# Mutating a minibinder against a bacterial pyrophosphokinase

The target is bacterial 2-amino-4-hydroxy-6-hydroxymethyldihydropteridine pyrophosphokinase.

Target sequence: MQHTVFISIGSNIGDRLKNCKKAIENLVNRKRIKLIKASSFYETEPWGEIAQDWFINYVVQIETTFDAKAVLNLLQSIENGFGKKRIKKGGPRIIDFDILFFDEEVIGTENLNVPHPLLHKRRFVLMPLNEIASNFVHPVLKRSVANLLKGLDDSKKVARYYNLKLTGNE

Starting binder: GRLIEIEELDEETLRKLAKLIVYVALGEEGAEEKLREFVKNFSRRAKKIIEEVMNRNEAMLIVIAVKKGIEGAIDYVVEKLREYAQ

Co-folded model of the target and the binder:
């Protein structure tokens, strides 16, 4: 009854790092959620053609007894909580969650697609995911995360975000 | 002056360092300033180890502090400091 779930977390509005830290805190405050691994935080160039602020992104691996639909509902509830506190109803979301993998399952419903259909095309997903799960095999593409990252044709900039610098520009 | 390496720290000093790292990860006001003062005589290598331990484990430390309390997070950082110093 334990499921392994990989989740991408991102923010490009307000205090991005504080938002990302609060997001994981809210998620793991549930008894049925156990954090297994978390990547570093990354600063990432926005994907797509529309100009917008850069993101802080990271990926986590959790274990949970919730099914995929319940995980989706929980993540949406957390996303909505951020919006209600900082931005008028209906505005852009402060935190974005994406379910990347749910066990080795392939799920295609109106509201949920797992594995995430674009994860293999996004450097801002694959780099943090590779940090914590390089050997994980994509259940549809039958390639490891490391292999997907090696073959990736995405030129968007992705770099580890260093919140603490003791040796700086010395 | 002679600069300090992570491997030279006794257990009590190592745990004090780990506590400061945990508070930086948690965003505690003033924690980063206290950490900088604490490590001012540490080698460049030691400072880089501390950077990597905090920055690579920042999200995990928040979760451990929530689930196991500050002492659990300190234990985790002590383990990581020793691991990274190898």
């Amino acid at each position: 009854m334990q499921h392994t779930v990989f989740i991408s977390i991102g923010s490009n509005i307000g205090d991005r790092l504080k938002n990302c830290k609060k997001a994981i805190e809210n998620l793991v405050n549930r008894k049925r959620i156990k954090l297994i691994k978390a990547s570093s935080f990354y600063e990432t160039e926005p994907w797509g053609e529309i100009a917008q602020d850069w993101f802080i992104n990271y990926v986590v691996q959790i274990e949970t007894t919730f099914d995929a639909k319940a995980v989706l509902n929980l993540l949406q509830s957390i996303e909505n909580g951020f919006g209600k506190k900082r931005i008028k109803k209906g505005g852009p979301r402060i935190i974005d969650f994406d379910i990347l993998f749910f066990d080795e399952e392939v799920i295609g419903t109106e509201n949920l697609n797992v594995p995430h259909p674009l994860l293999h095309k996004r450097r801002f997903v694959l780099m943090p995911l590779n940090e914590i799960a390089s050997n994980f095999v994509h259940p549809v593409l039958k390639r490891s995360v490391a292999n997907l990252l090696k073959g990736l044709d995405d030129s968007k900039k992705v770099a580890r975000y260093y919140n603490l610098k003791l040796t700086g520009n010395e | 002056g002679r600069l300090i390496e992570i491997e030279e720290l006794d257990e009590e000093t190592l745990r004090k360092l780990a506590k400061l790292i945990v508070y930086v990860a948690l965003g505690e006001e003033g924690a980063e300033e206290k950490l900088r003062e604490f490590v001012k005589n540490f080698s460049r290598r030691a400072k880089k180890i501390i950077e990597e331990v905090m920055n690579r484990n920042e999200a995990m430390l928040i979760v451990i502090a929530v689930k196991k309390g500050i002492e659990g997070a300190i234990d985790y950082v002590v383990e990581k400091l020793r691991e990274y110093a190898q």

Every structure and binding outcome here is a computed prediction, not a measurement.

## Candidate 1: Arg36Lys, Glu37Lys

We mutate only the binder, comparing each candidate with the reference, the best design so far. Arg36 hydrogen-bonds to the backbone of target Lys165 and rests against Leu166; Glu37 has no steady partner. Do two lysines make the binder stick better?

Prediction: No, binding stays roughly where it was, and the starting design remains the reference. Lys36 keeps the Leu166 contact without the hydrogen bond, which suggests that bond is dispensable.

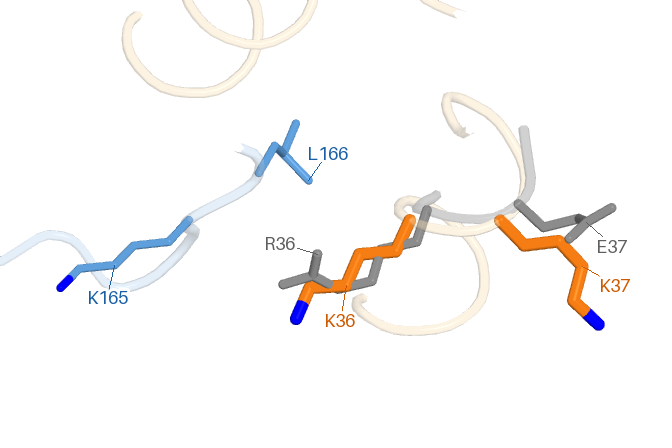
Arg36Lys and Glu37Lys with target Lys165 and Leu166, showing old side chains in gray, new ones in orange and target residues in blue. In every panel, a dashed line is a polar contact in that particular model; the description keeps to bonds found in a majority of the models.

## Candidate 2: Glu32Arg, Val63Arg

Glu32 touches target Leu164, while Val63 sits against Ile24, Val28 and Leu35. Does arginine at both positions favor or disfavor binding?

Prediction: It strongly disfavors binding, and both mutations are dropped. The binder cannot be placed reliably. A charge facing that hydrophobic patch is a plausible cause, though Glu32Arg may contribute.

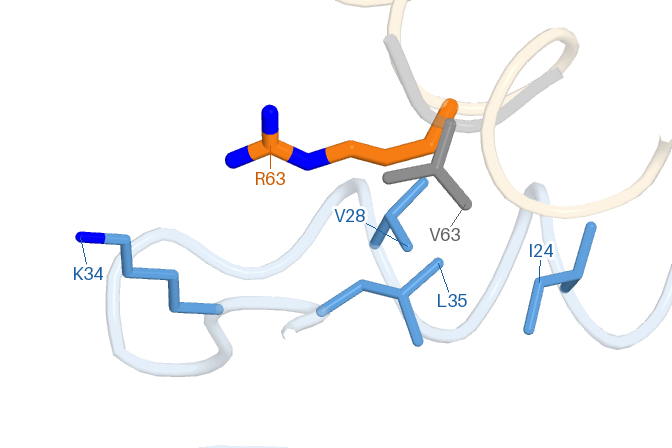
Val63Arg with target Ile24, Val28 and Leu35.

## Candidate 3: Met54Phe, Ala59Met, Lys67Glu

On the binder's third helix, Met54 touches target Asn163 and Leu164, Ala59 meets Phe41 and Tyr58, and Lys67 hydrogen-bonds to the Val28 and Ile33 backbones. How do these mutations alter recognition?

Prediction: Recognition worsens greatly, so the reference stands. Phe54 keeps the same partners, Met59 adds target Ile24 and Ala38, and Glu67 loses the hydrogen bonds. Methionine may fit awkwardly despite its reach, but no mutation is isolated.

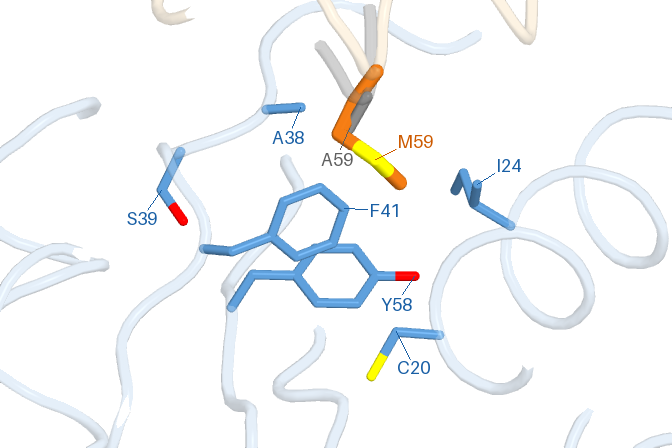
Ala59Met with target Ile24, Ala38, Phe41 and Tyr58.

## Candidate 4: Asn55His, Ala59Ile, Ile70Leu

Asn55 touches target Tyr162 and Leu164 and hydrogen-bonds to the Asn163 and Leu164 backbones. Ala59 faces target Phe41 and Tyr58; Ile70 has no steady partner. Does this trio tighten binding?

Prediction: Yes, it improves binding, and all three carry forward. His55 keeps those bonds and adds a backbone hydrogen bond with target Ser40. Ile59 also reaches target Ile24 and Ala38, plausibly filling hydrophobic space that alanine leaves empty. Leu70 stays off the interface.

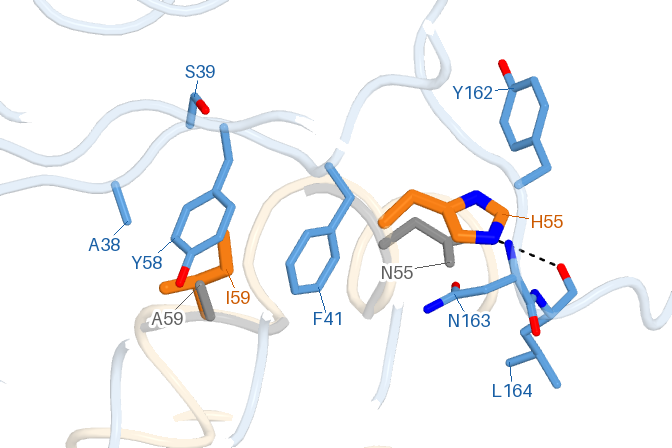
Asn55His and Ala59Ile with target Phe41, Tyr58 and Tyr162 to Leu164.

## Candidate 5: Lys47Leu, Met54Phe

Lys47 lies against target Leu166 and Thr167, and Met54 against Leu164. Do these mutations favor or disfavor binding?

Prediction: They favor binding and join the reference. Both positions keep their partners, while His55 gains packing with target Leu164 and Val63 with Ile24. Leucine and phenylalanine probably suit the target's nearby leucines. Phe54 is evidently tolerated here, shifting suspicion in candidate 3 toward its companions.

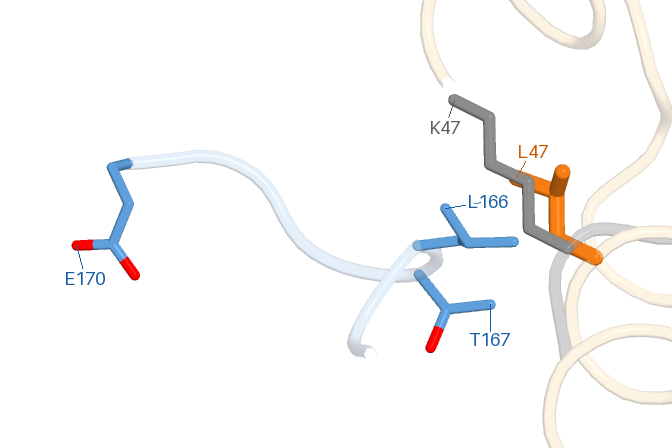
Lys47Leu with target Leu166 and Thr167.

## Candidate 6: Lys19Arg, Ile62Leu, Val66Lys

Ile62 touches target Lys21 and Glu25, Val66 touches Glu25, and Lys19 makes no lasting contact. What happens to recognition?

Prediction: Recognition is essentially unchanged, so none is kept. Leu62 retains only target Lys21. Lys66 grazes Asn29 rather than pairing with Glu25, so its charge seems to earn nothing.

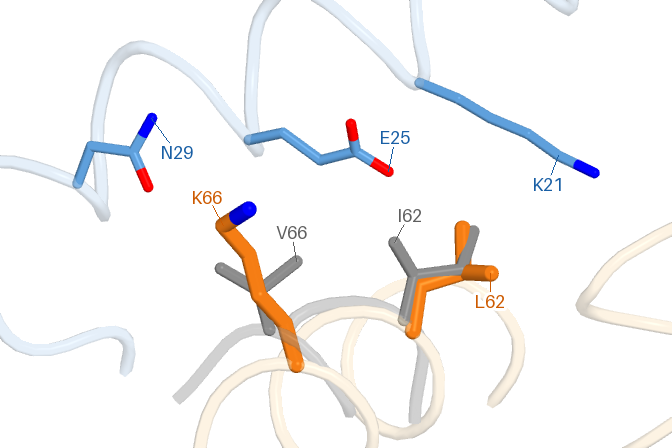
Ile62Leu and Val66Lys with target Lys21, Glu25 and Asn29.

## Candidate 7: Asp10Ser, Lys48Arg

Asp10 sits in a loop without a steady target partner, and Lys48 only brushes target Thr167. Does mutating them help the binder stick?

Prediction: No, binding stays about level, and the reference holds. Ser10 and Arg48 are as peripheral as their predecessors, which probably explains it.

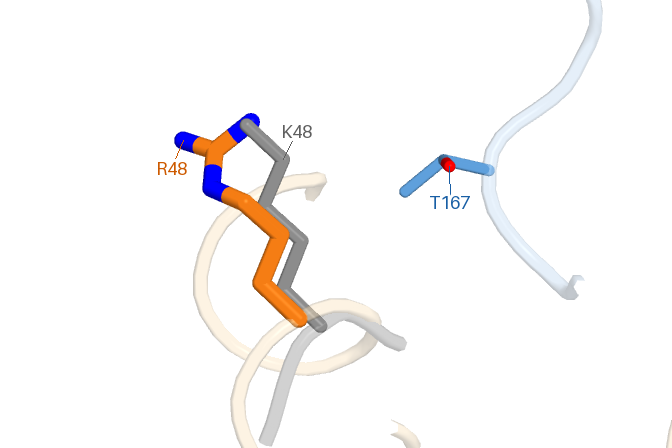
Lys48Arg with target Thr167.

## Candidate 8: Ile50Trp, Arg56Lys, Ile59Met

Ile50 touches target Leu166, and Arg56 forms a salt bridge with target Glu131, near Arg160. Ile59 occupies the target's pocket of Ile24, Ala38, Phe41 and Tyr58. Is binding favored or disfavored?

Prediction: It is strongly disfavored, and all three are discarded. No trustworthy bound arrangement emerges. Tryptophan may be too bulky, and Met59 again accompanies a large loss, but the cause is unresolved.

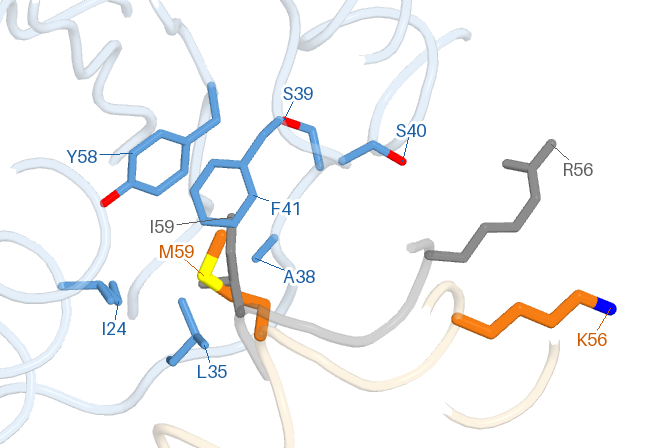
Ile59Met and Arg56Lys with target Ile24, Ala38, Phe41 and Tyr58.

## Candidate 9: His55Tyr, Met60Tyr

His55 hydrogen-bonds with target Ser40, Asn163 and Leu164, while Met60 lies across the target strand at Leu35 and Lys37. How do two tyrosines alter recognition?

Prediction: Recognition worsens, and neither stays. Tyr60 gains a bond to the backbone of target Ala38, but Tyr55 loses those to Ser40 and Asn163. Salt bridges from binder Glu52 to Arg160 and Arg56 to Glu131 also vanish. The larger rings may displace the helix.

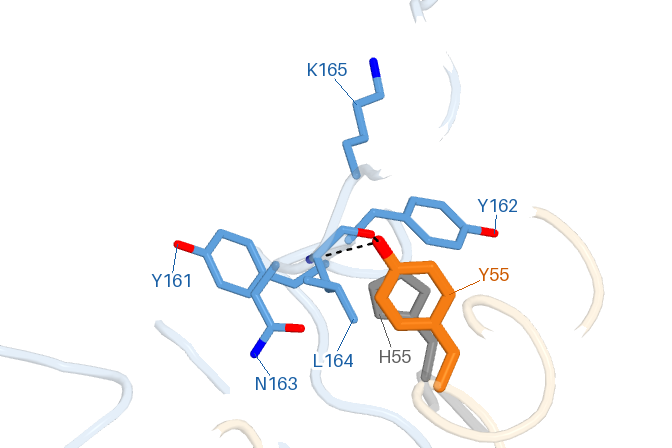
His55Tyr with target Tyr161 to Lys165.

## Candidate 10: Glu51Trp, Phe54Met

Glu51 lies along target Lys165 to Thr167, hydrogen-bonding to Leu166 and Thr167; Phe54 touches target Leu164. Do these mutations strengthen binding?

Prediction: No, they make binding much worse and are dropped. Trp51 shifts to target Tyr162 and the Leu164 backbone, while Met54 still touches Leu164. Losing glutamate's hold on the target's C-terminal stretch is a likely cost, alongside any from losing phenylalanine.

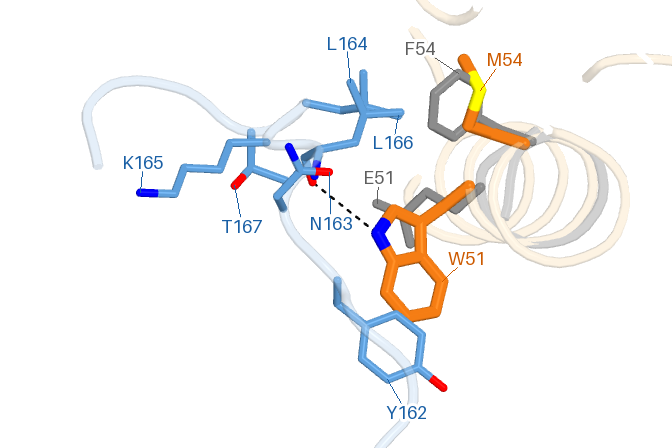
Glu51Trp and Phe54Met with target Tyr162 to Thr167.

## Candidate 11: Arg56Tyr, Ile59Thr, Met60Ile

Arg56 pairs with target Glu131, Ile59 fills the Phe41 pocket, and Met60 covers target Leu35 and Lys37. Does this combination favor or disfavor binding?

Prediction: It heavily disfavors binding, leaving the reference in place. Tyr56 trades the salt bridge for a hydrogen bond to target Arg160, Thr59 loses Phe41, and Ile60 hardly reaches Leu35. Poorer hydrophobic packing and lost charge pairing may both count.

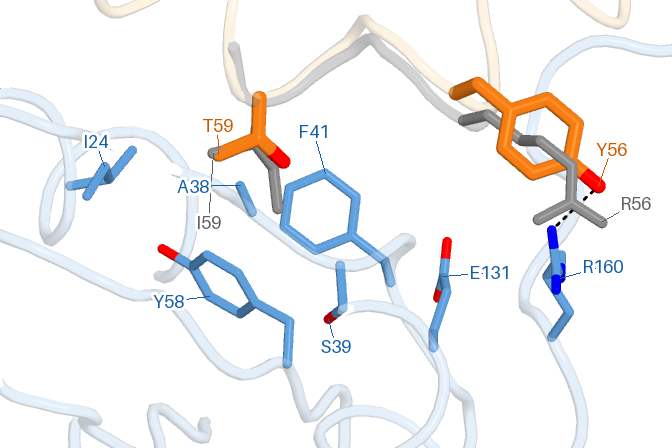
Ile59Thr and Arg56Tyr with target Phe41, Tyr58, Glu131 and Arg160.

## Candidate 12: Val24Gln, Ile62Asn, Val63Tyr

Val24 skims target Lys21, Ile62 touches Lys21 and Glu25, and Val63 meets Ile24, Val28 and Leu35. How does recognition respond?

Prediction: Recognition is about the same, and nothing carries forward. Asn62 loses steady contact, Gln24 reaches target Leu164, and Tyr63 lies on Val28, Lys34 and Leu35, bonding to the Leu35 backbone. Gains may offset losses. Since tyrosine fits, size alone seems unlikely to explain candidate 2.

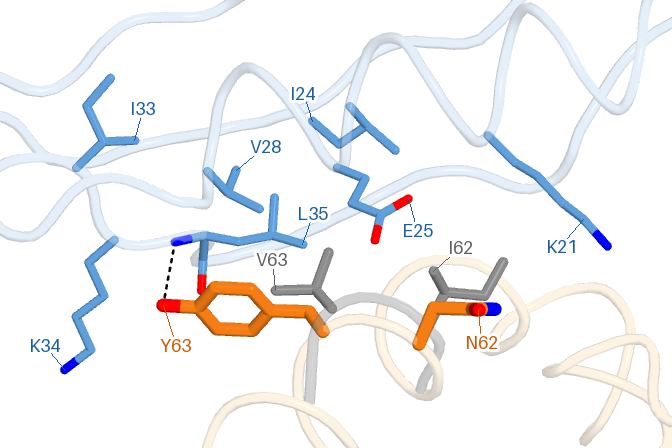
Val63Tyr and Ile62Asn with target Lys21, Glu25, Val28 and Leu35.

## Candidate 13: His55Asn, Ile59Val

His55 links target Ser40 with Tyr162 to Leu164, and Ile59 sits in the Phe41 pocket. Do smaller side chains make the binder stick better?

Prediction: No, they make binding worse and are set aside. Asn55 keeps its bonds to the target's Asn163 and Leu164 backbones but loses the Ser40 bond and Leu164 packing. Val59 keeps every partner, perhaps fitting less snugly.

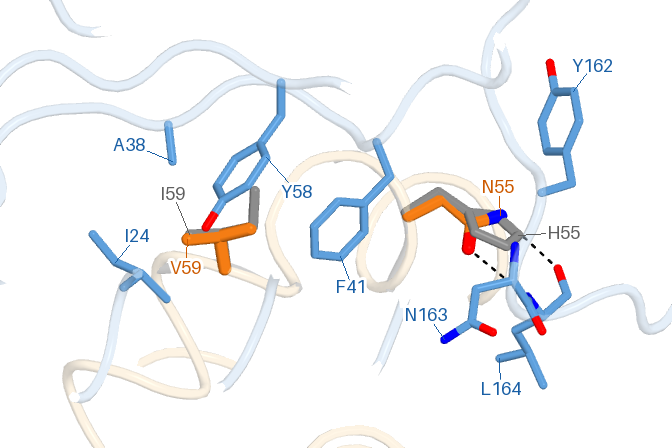
Ile59Val and His55Asn with target Phe41, Tyr58 and Tyr162 to Leu164.

## Candidate 14: Glu8Ser, Ile62Leu, Val77Ala

Ile62 rests on target Lys21 and Glu25. Neither Glu8, in a loop, nor Val77, in the fourth helix, steadily touches the target. Do these mutations favor or disfavor binding?

Prediction: They favor binding, giving a new reference. Leu62 keeps both partners, and binder Glu58 regains packing against target Lys21. The contacts explain little, and Ile62Leu also appears in the neutral candidate 6, so it cannot take sole credit.

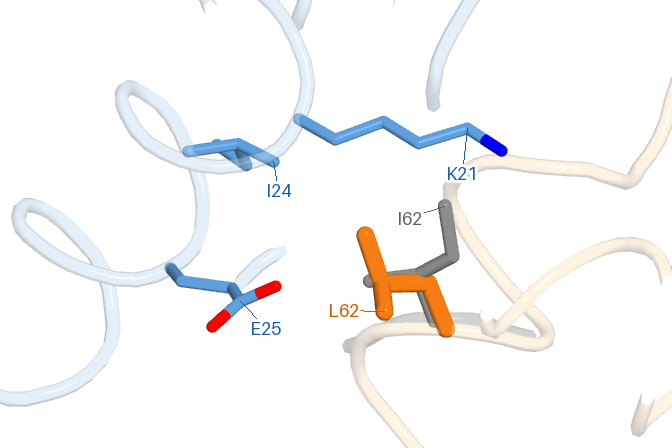
Ile62Leu with target Lys21, Ile24 and Glu25.

## Candidate 15: Glu58Thr, Lys67Phe

Glu58 forms a salt bridge with target Lys21, hydrogen-bonds to Asn163 and touches Phe41. Lys67 bonds to the target's Val28 and Ile33 backbones. How does replacing both alter recognition?

Prediction: Recognition hardly changes, and the reference stays. Thr58 retains only target Phe41, while Phe67 lies against Glu25, Val28 and Asn29. The ring's packing may compensate, or those polar bonds may be worth little.

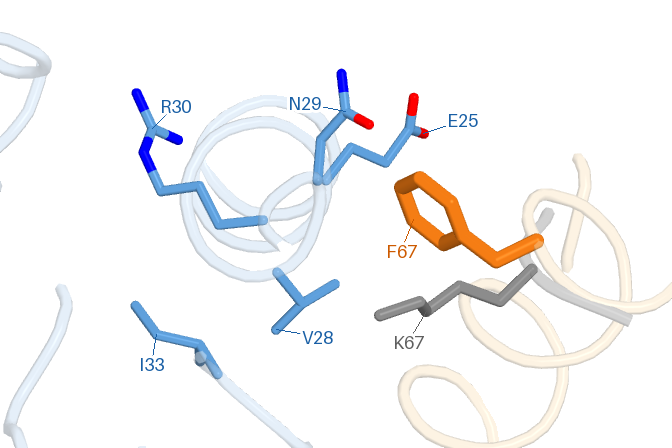
Lys67Phe with target Glu25, Val28 and Asn29.

## Candidate 16: Gly27Ala, Leu47Phe, Val63Met

Gly27 lies in a loop off the interface. Leu47 touches target Leu166 and Thr167, and Val63 meets Ile24, Val28 and Leu35. Do larger residues improve binding?

Prediction: No, binding worsens, so none is retained. Phe47 adds target Gly168, Met63 exchanges Ile24 for Glu25, and binder Ala25 loses its backbone bond to target Lys21. A disturbed loop or a poorer hydrophobic fit could be responsible.

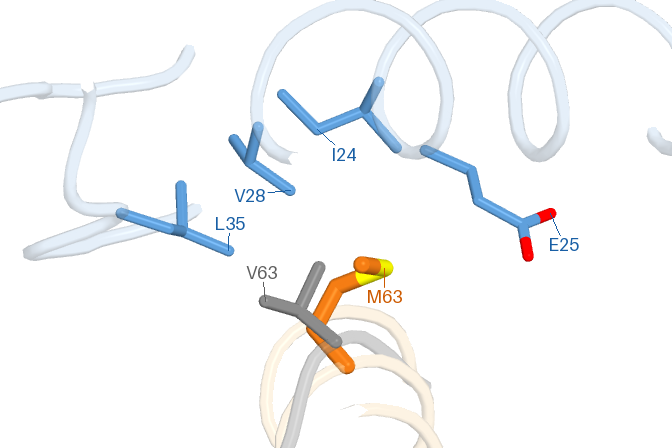
Val63Met with target Ile24, Glu25, Val28 and Leu35.

## Candidate 17: His55Asn, Leu62Ile

His55 spans target Ser40 and Tyr162 to Leu164; Leu62 touches target Lys21 and Glu25. Does restoring the starting residues favor or disfavor binding?

Prediction: It strongly disfavors binding, and the reference holds. Asn55 again lacks the Ser40 bond and Leu164 packing, while Ile62 keeps both partners. This points toward histidine's value, though the contacts do not explain so large a drop.

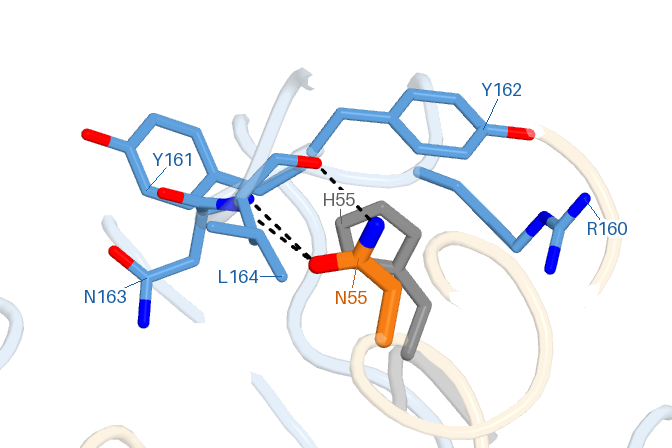
His55Asn with target Arg160 to Leu164.

## Candidate 18: His55Asn, Ile59Val, Met60Glu

His55 bonds with target Ser40, Asn163 and Leu164, Ile59 fills the Phe41 pocket, and Met60 covers target Leu35 to Lys37. How do these mutations alter recognition?

Prediction: Recognition worsens, and all are dropped. Asn55 and Val59 behave as in candidate 13. Glu60 moves to target Ala38 and bonds to its backbone, apparently without making up the loss.

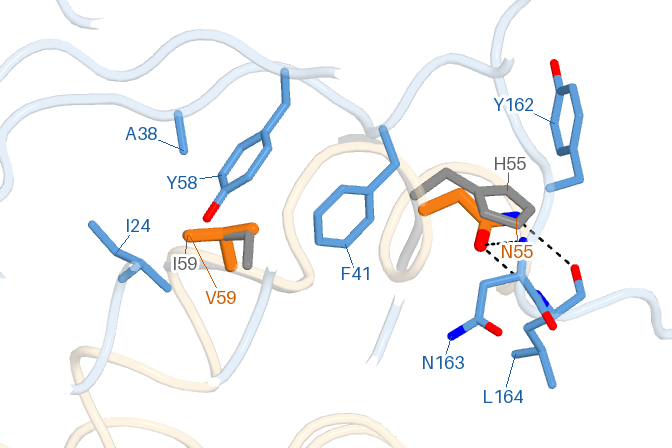
His55Asn and Ile59Val with target Phe41, Tyr58 and Tyr162 to Leu164.

## What does this target want from a binder?

Candidate 14 is the best design, predicted to bind far better than the start through a confidently modelled interface. It carries Glu8Ser, Lys47Leu, Met54Phe, Asn55His, Ala59Ile, Ile62Leu, Ile70Leu and Val77Ala.

Final binder: GRLIEIESLDEETLRKLAKLIVYVALGEEGAEEKLREFVKNFSRRALKIIEEVFHRNEIMLLVIAVKKGLEGAIDYAVEKLREYAQ

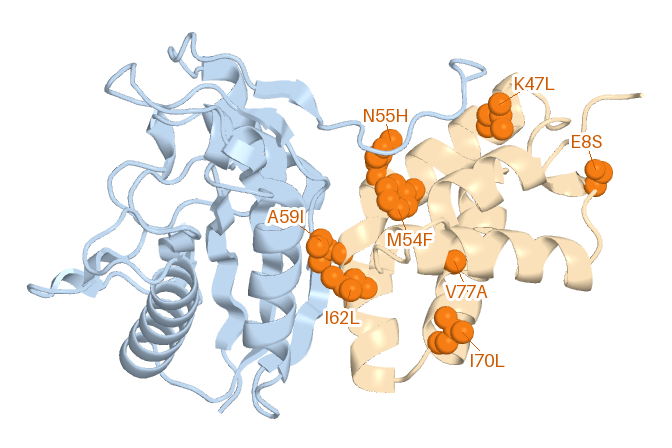
The final complex, with the target pale blue, the binder pale orange and side chains that differ from the start as orange spheres.

The predictions favor a third helix that grips two target surfaces. Along target Tyr162 to Thr167, they favor hydrophobic binder residues Leu47, Ile50 and Phe54, with Glu51 and His55 hydrogen-bonding to the target backbone. Across target Ile24, Val28, Leu35 and Phe41, they favor branched, nonpolar Ile59 and Val63, flanked by Met60 and Leu62. Binder Glu52 and Arg56 add salt bridges to target Arg160 and Glu131.

Binder positions 58 and 67 appear more forgiving. The predictions disfavor candidates that replace His55, put methionine, threonine or valine at 59, bring tryptophan to 50 or 51, or place arginine or methionine at 63. Because the mutations come in groups, each of these preferences remains an inference.